Design review of a minibinder against a Succinivibrio DUF1653 domain-containing protein

This site on the DUF1653 domain-containing protein from Succinivibrio posed a problem of mixed chemistry. Lysines and arginines lay among aromatic rings, alongside acidic side chains and a hydrophobic stretch of loop. A binder covering such a surface has to make up for the water it strips from charged groups while also fitting the nonpolar ones.

Target sequence: MTRPEPLNGEIFKHFKNNYYHIICVGHHSETEERMVVYERISKDDYLKDGSVIPVMEPCIRPLEMFMSEVDHQKYPDVEQKYRFERI

Starting binder: GKYVRLPVSSDDFDEVKAFFKSEIRRLIREGKVENGSDYEDVMYDHEEALVEYFSKKLKKEYPGASESDLEFTVLRMIDRAFREALRELQ

Predicted structure:
């Protein structure tokens, strides 16, 4: 079964334990590639009261790359299967 | 916003950018780049150490600054320096 795509407003944890807020999923108008727009947020503020406080500029990358698995040969001590996991 | 962005020196910015350029060049030289995640891993792998180092340095310049403002400032500096390093190496 395919992983559910990110939805607007969801929070994901990167395998380095940073938190990211999903702004939207769309497509590149010229290539039709599916793209996700997301932003790094303050982990401490989110854990304290659910506040979504951006700390970096938004990032845009191919959805397939956002949804990809951790390279466990490169990071053998990481237990997380996916580079970003929904929380 | 919630956080105050403190001024950072161009020397600090250039130091971080030069660090990332050196690391990215090494990755390319070693044949370790398959996709954009390999570049972003450079930033992810070094972020904690860079934040620790530059937060301490900025605390000396802004002794009244909160830990959150220092971290916010450094994270934004690191992100912009990394992106600029990538653009310049293209």

All structures and effects on binding were computed by a model rather than measured.

In the starting complex, helix 2 of the binder faced the basic residues, with D38 and D41 pairing with target K74, D41 also with target R83, D45 with target K16, and E47 with target R40. Helix 3 lay against target V55, M56 and E57, while binder loop residues K2 and Y3 both reached the target's own D45. Each round made substitutions in the best design so far, the incumbent, and was judged against it.

Round 1 combined Y3F and D41L and gave a poorer predicted binder. Without its hydroxyl, binder residue 3 still rested against target I53 and V55 but lost its hydrogen bonds to target S42 and D45. The leucine touched target F15, K16 and Y75, giving up salt bridges to K74 and R83 and a hydrogen bond to Y75. The added nonpolar contact apparently did not repay the polar losses, though either substitution could have been responsible.

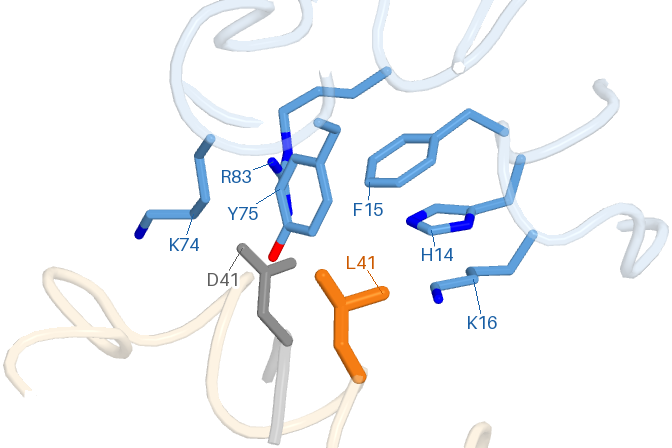
D41L near target K16, K74, Y75 and R83, with the old side chain gray, the new one orange and target residues blue. Each close-up shows one of several predicted models, with close polar atoms joined by dashes; the text counts only contacts that most of the models share.

In round 2, Y44R with F72I was computed to be unfavorable. On helix 2, arginine traded the tyrosine's contacts with target H14 and K16 for a hydrogen bond to Y20. On helix 3, isoleucine kept contact with target V55 and added S42. The binder also shifted, and its K2 and Y3 lost their polar links to the target, so the cost may have arisen away from the substituted positions.

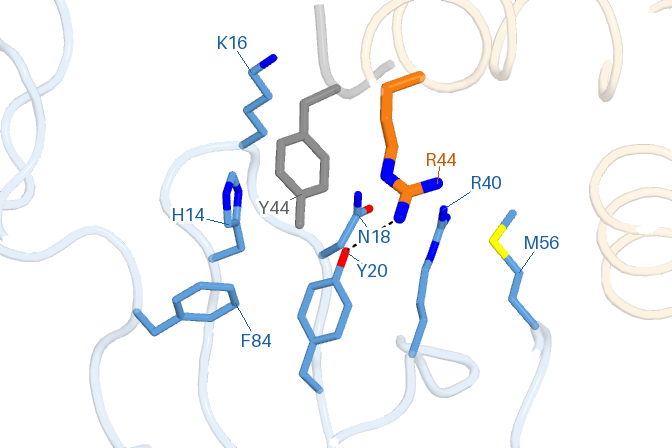
Y44R with target H14, K16 and Y20.

Round 3 paired D41L with D45Y, and the design was predicted to bind more weakly. Leucine again forfeited the salt bridges to target K74 and R83. The tyrosine found no lasting partner, whereas the aspartate had engaged target K16 and Y75. Removing both carboxylates probably left this basic patch poorly compensated.

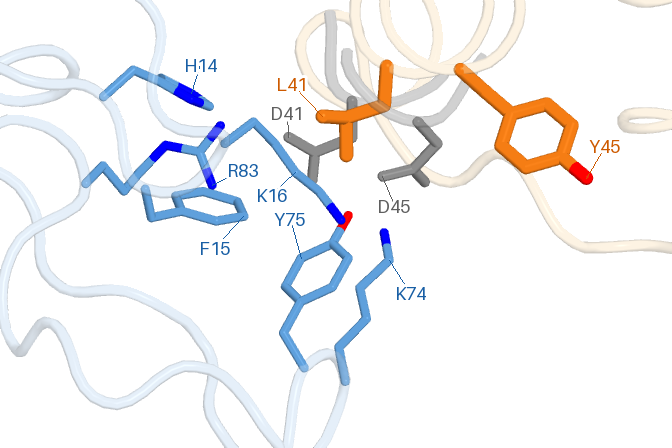
D41L and D45Y with target K16, K74, Y75 and R83.

D45T and L75F, in round 4, made a much poorer predicted binder. Threonine only grazed target K16, losing the salt bridge there and the hydrogen bond to Y75. On helix 3, leucine had sat against target M56, but phenylalanine merely brushed R40, V55 and M56. Binder D41 also lost its bridge to target K74, suggesting that charge pairing and nonpolar fit both suffered.

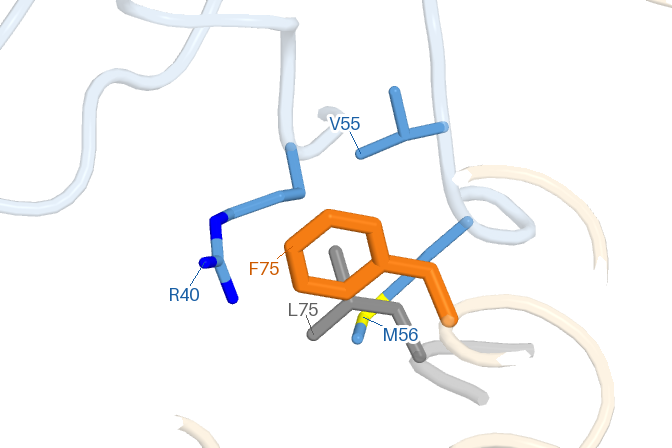
L75F with target R40, V55 and M56.

Round 5 tried N35T and D41S, which left predicted binding about the same, and the starting design remained the incumbent. Binder loop residue 35 let go of target M65, and the serine made only glancing contact with target K16 in place of the aspartate's network. New contacts, including a hydrogen bond from binder Y44 to target Y20, may have compensated. Evidently D41 was not indispensable in this setting.

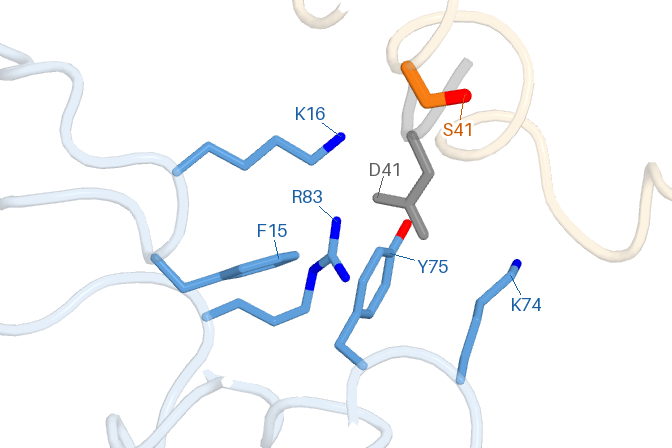
D41S with target K16, K74, Y75 and R83.

Round 6 introduced S37N and E40D on helix 2, and the design was predicted to bind far more tightly. Serine had hydrogen-bonded only to target R61. Asparagine kept that bond, added others to target S68 and the backbone of M65, and leaned against target R83. The shorter acid at position 40 formed a salt bridge with target R61, which glutamate had scarcely touched. An amide can both donate and accept hydrogen bonds, which plausibly suited this polar cluster, but the two contributions were not separated. Although binder K2 and D38 lost salt bridges, this design became the incumbent.

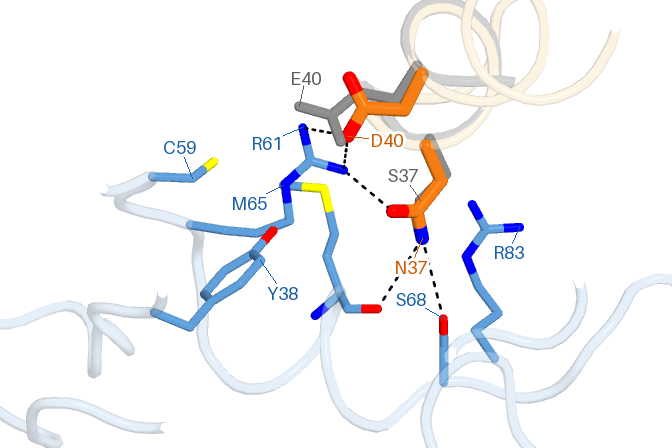
S37N and E40D with target R61, M65, S68 and R83.

In round 7, D38N with D41N was computed to be strongly unfavorable. Binder residue 38 lost its slight contact with target K74, and residue 41 exchanged its bridges to target K74 and R83 for a faint touch on K16. The binder moved, and its N37 lost much of its network. Since serine had been tolerated at position 41, this wider disruption may explain more than the loss of that one charge.

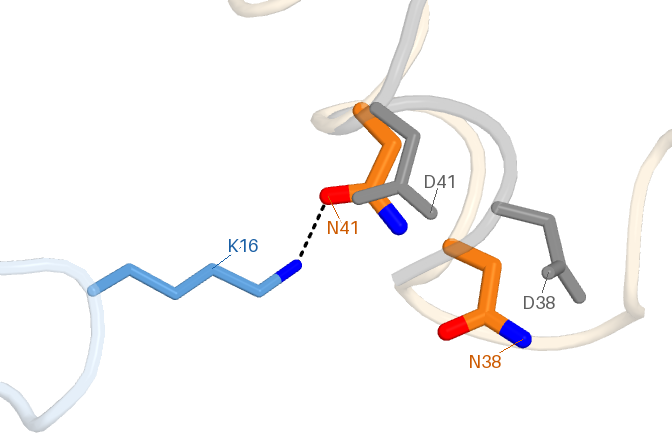
D41N and D38N with target K16, the old binder overlaid on the new pose.

Round 8, E47I with L75F, produced a far poorer predicted binder. Isoleucine on helix 2 replaced a salt bridge to target R40 with nonpolar contact to M56, and the phenylalanine lay against both R40 and M56. Binder Y44 also lost its hydrogen bond to target Y20. Crowding an arginine while removing its counter-charge was a plausible cause.

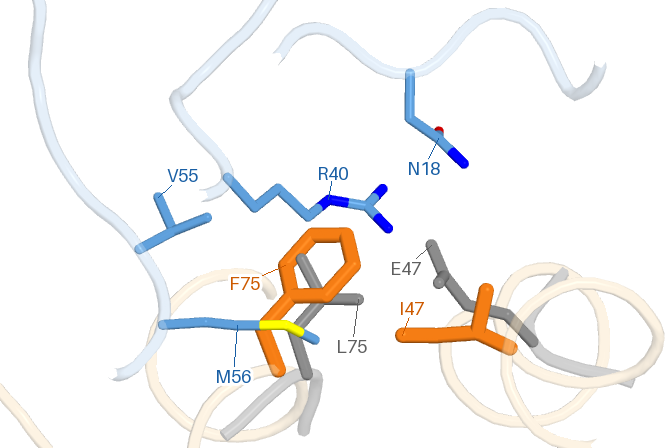
L75F and E47I with target N18, R40, V55 and M56.

Y3H and Y44K were computed to be roughly neutral in round 9 and were not kept. Histidine preserved the hydrogen bond to target D45 but not the contacts with S42 and I53. Lysine reproduced the tyrosine's contacts with target H14 and Y20, hydrogen bond included, suggesting that a ring was not required there.

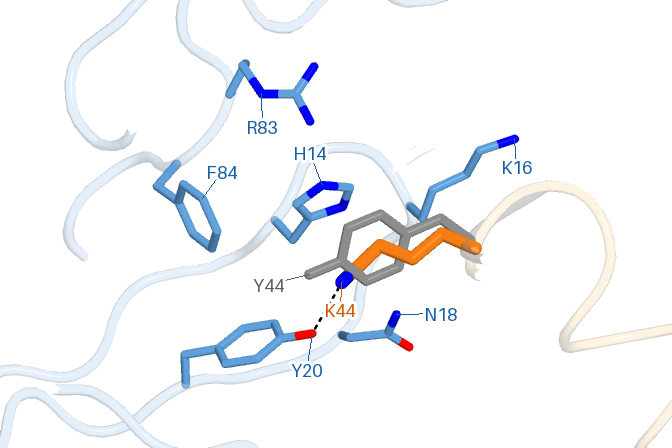
Y44K with target H14, K16 and Y20.

Round 10 brought D45N and R76E, with little change in predicted affinity, so the incumbent stood. Asparagine hydrogen-bonded to target K16 and Y75, which perhaps made up for the lost salt bridge. On helix 3, arginine had only skimmed target M56 and E57, and glutamate made no persistent contact.

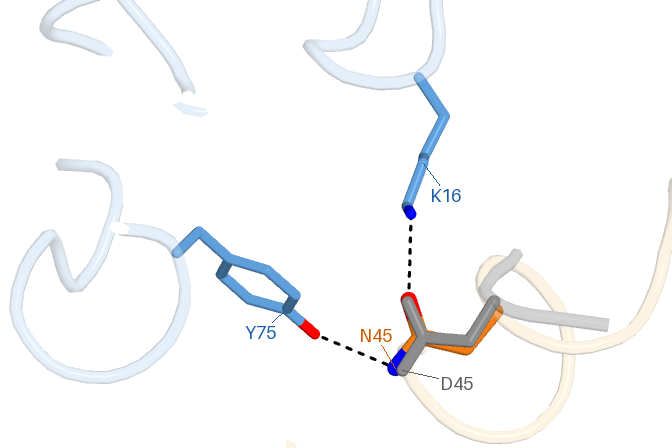
D45N with target K16 and Y75.

In round 11, M43K and A65S yielded a better predicted binder, and both were carried forward. Neither position, on helix 2 and in a loop respectively, held a stable contact with the target before or after. Elsewhere, binder K2 regained target D45 and I53, and binder L75 reached target R40. The contacts did not explain how the substitutions produced the gain.

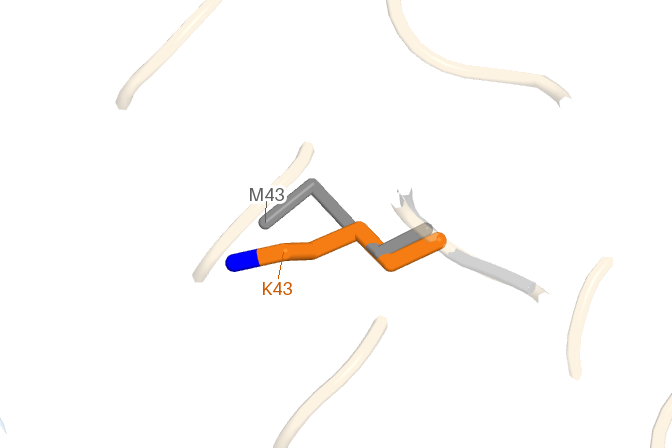
M43K, with no target residue close enough to be drawn.

Round 12 tested N35D and E61D, which made no appreciable difference to predicted binding and were set aside. Aspartate sat against target M65 as asparagine had, and binder residue 61 stayed out of the interface.

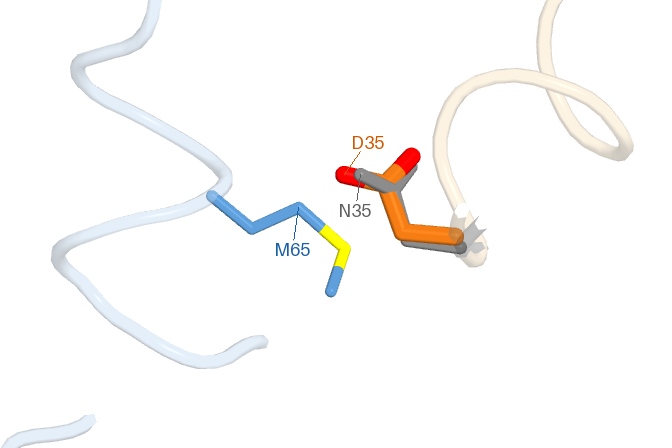
N35D with target M65.

With E34K and F72Y in round 13, predicted binding was again level and the incumbent stayed. The new hydroxyl added a hydrogen bond to target S42 while the ring kept its contacts with S42 and V55. Binder loop residue 34 had no regular partner in either form. The extra bond may only have replaced one to water.

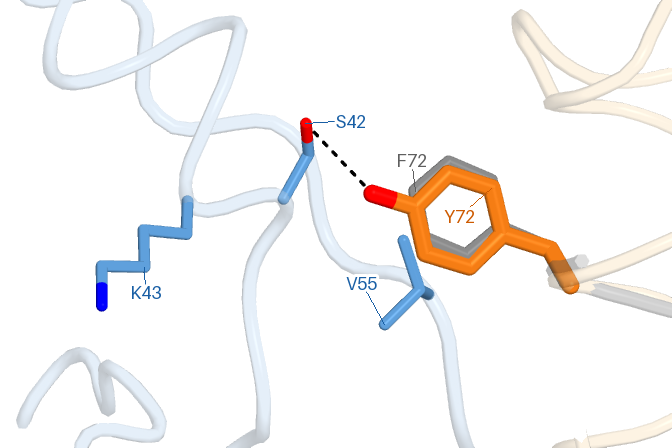
F72Y with target S42, K43 and V55.

Round 14 combined D14N and E71Y in a design predicted to bind about as well as the incumbent, which it did not replace. Position 14, on helix 1, remained out of contact. The tyrosine on helix 3 just reached target R40, where glutamate had held nothing, and binder Y3 slipped off target I53.

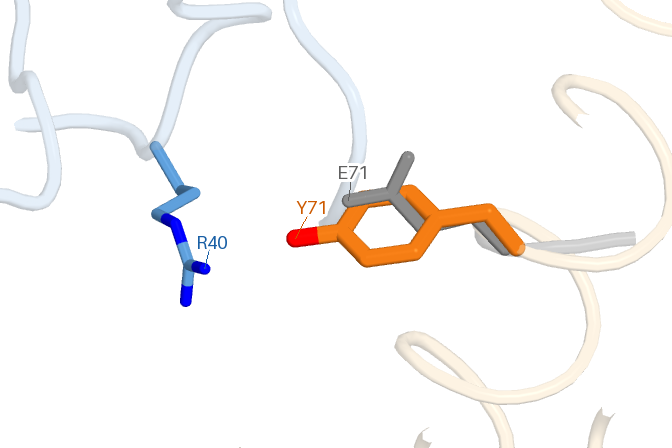
E71Y with target R40.

In round 15, R29S and Y44D were computed to be about neutral and were dropped. Residue 29 on helix 1 engaged the target in neither form. Aspartate stayed against target H14 and hydrogen-bonded to it but lost Y20, possibly an even trade.

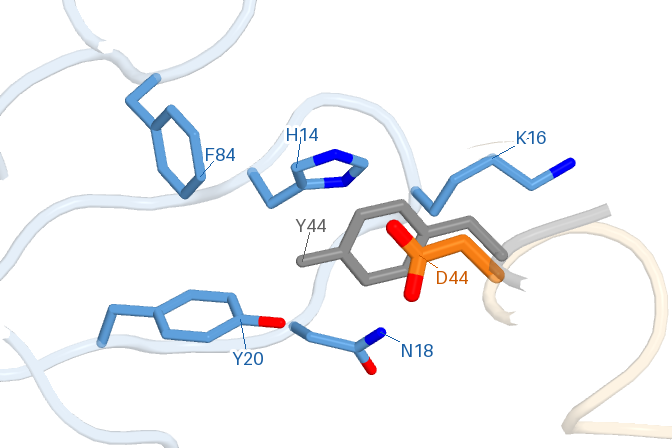
Y44D with target H14, K16 and Y20.

Round 16 put Y44D together with F72Y, leaving predicted affinity essentially unchanged and the incumbent in place. Aspartate again exchanged target Y20 for a hydrogen bond to H14, and tyrosine bonded to target S42 while staying against V55. As before, new hydrogen bonds brought no clear benefit.

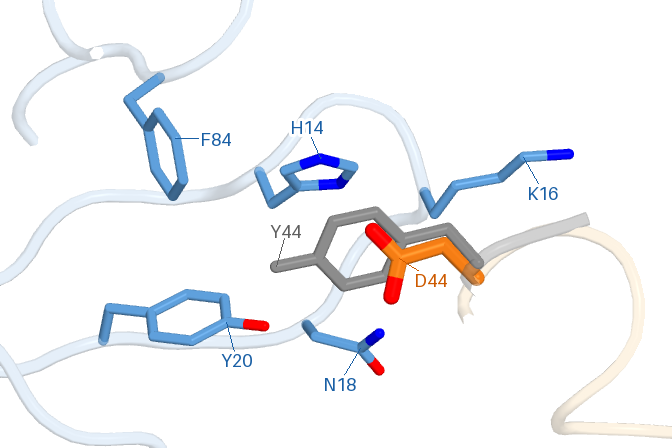
Y44D with target H14, N18, Y20 and F84.

The best design overall came from round 11. It carried S37N, E40D, M43K and A65S, was predicted to bind far more tightly than the start, and had a confidently modelled interface.

Final binder: GKYVRLPVSSDDFDEVKAFFKSEIRRLIREGKVENGNDYDDVKYDHEEALVEYFSKKLKKEYPGSSESDLEFTVLRMIDRAFREALRELQ

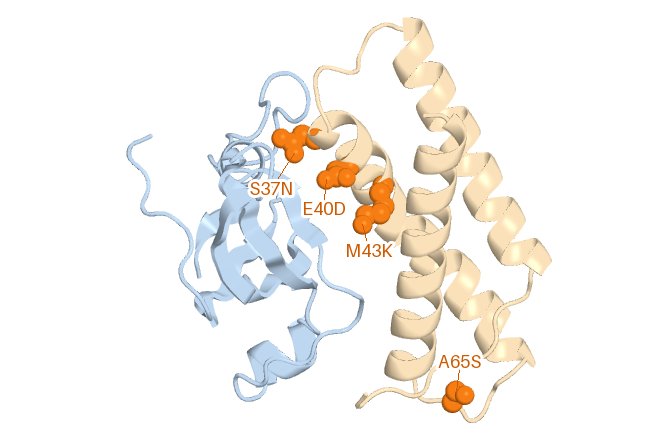
The whole final complex, with the target pale blue, the binder pale orange and side chains that differ from the start as orange spheres.

Overall, the predictions favored a polar, acidic face on helix 2. The largest gain came jointly from an amide at binder position 37, among target R61, M65, S68 and R83, and a short acid at 40 beside target R61. Acids at 41, 45 and 47 met the target's K74 and R83, K16, and R40 respectively, although serine at 41 and asparagine at 45 appeared in neutral pairs. On helix 3, an aromatic ring at 72 and leucine at 75 covered target V55 and M56, while binder K2 and Y3 held target D45. Position 44 accepted tyrosine, lysine or aspartate, and binder K43 and S65 were favored together for unclear reasons.

The predictions disfavored designs with leucine at 41, amides at both 38 and 41, tyrosine or threonine at 45, isoleucine at 47, phenylalanine at 75, or Y44R with F72I. None of these substitutions was tested alone, but the pattern argued against trading charge partners on helix 2 for nonpolar bulk.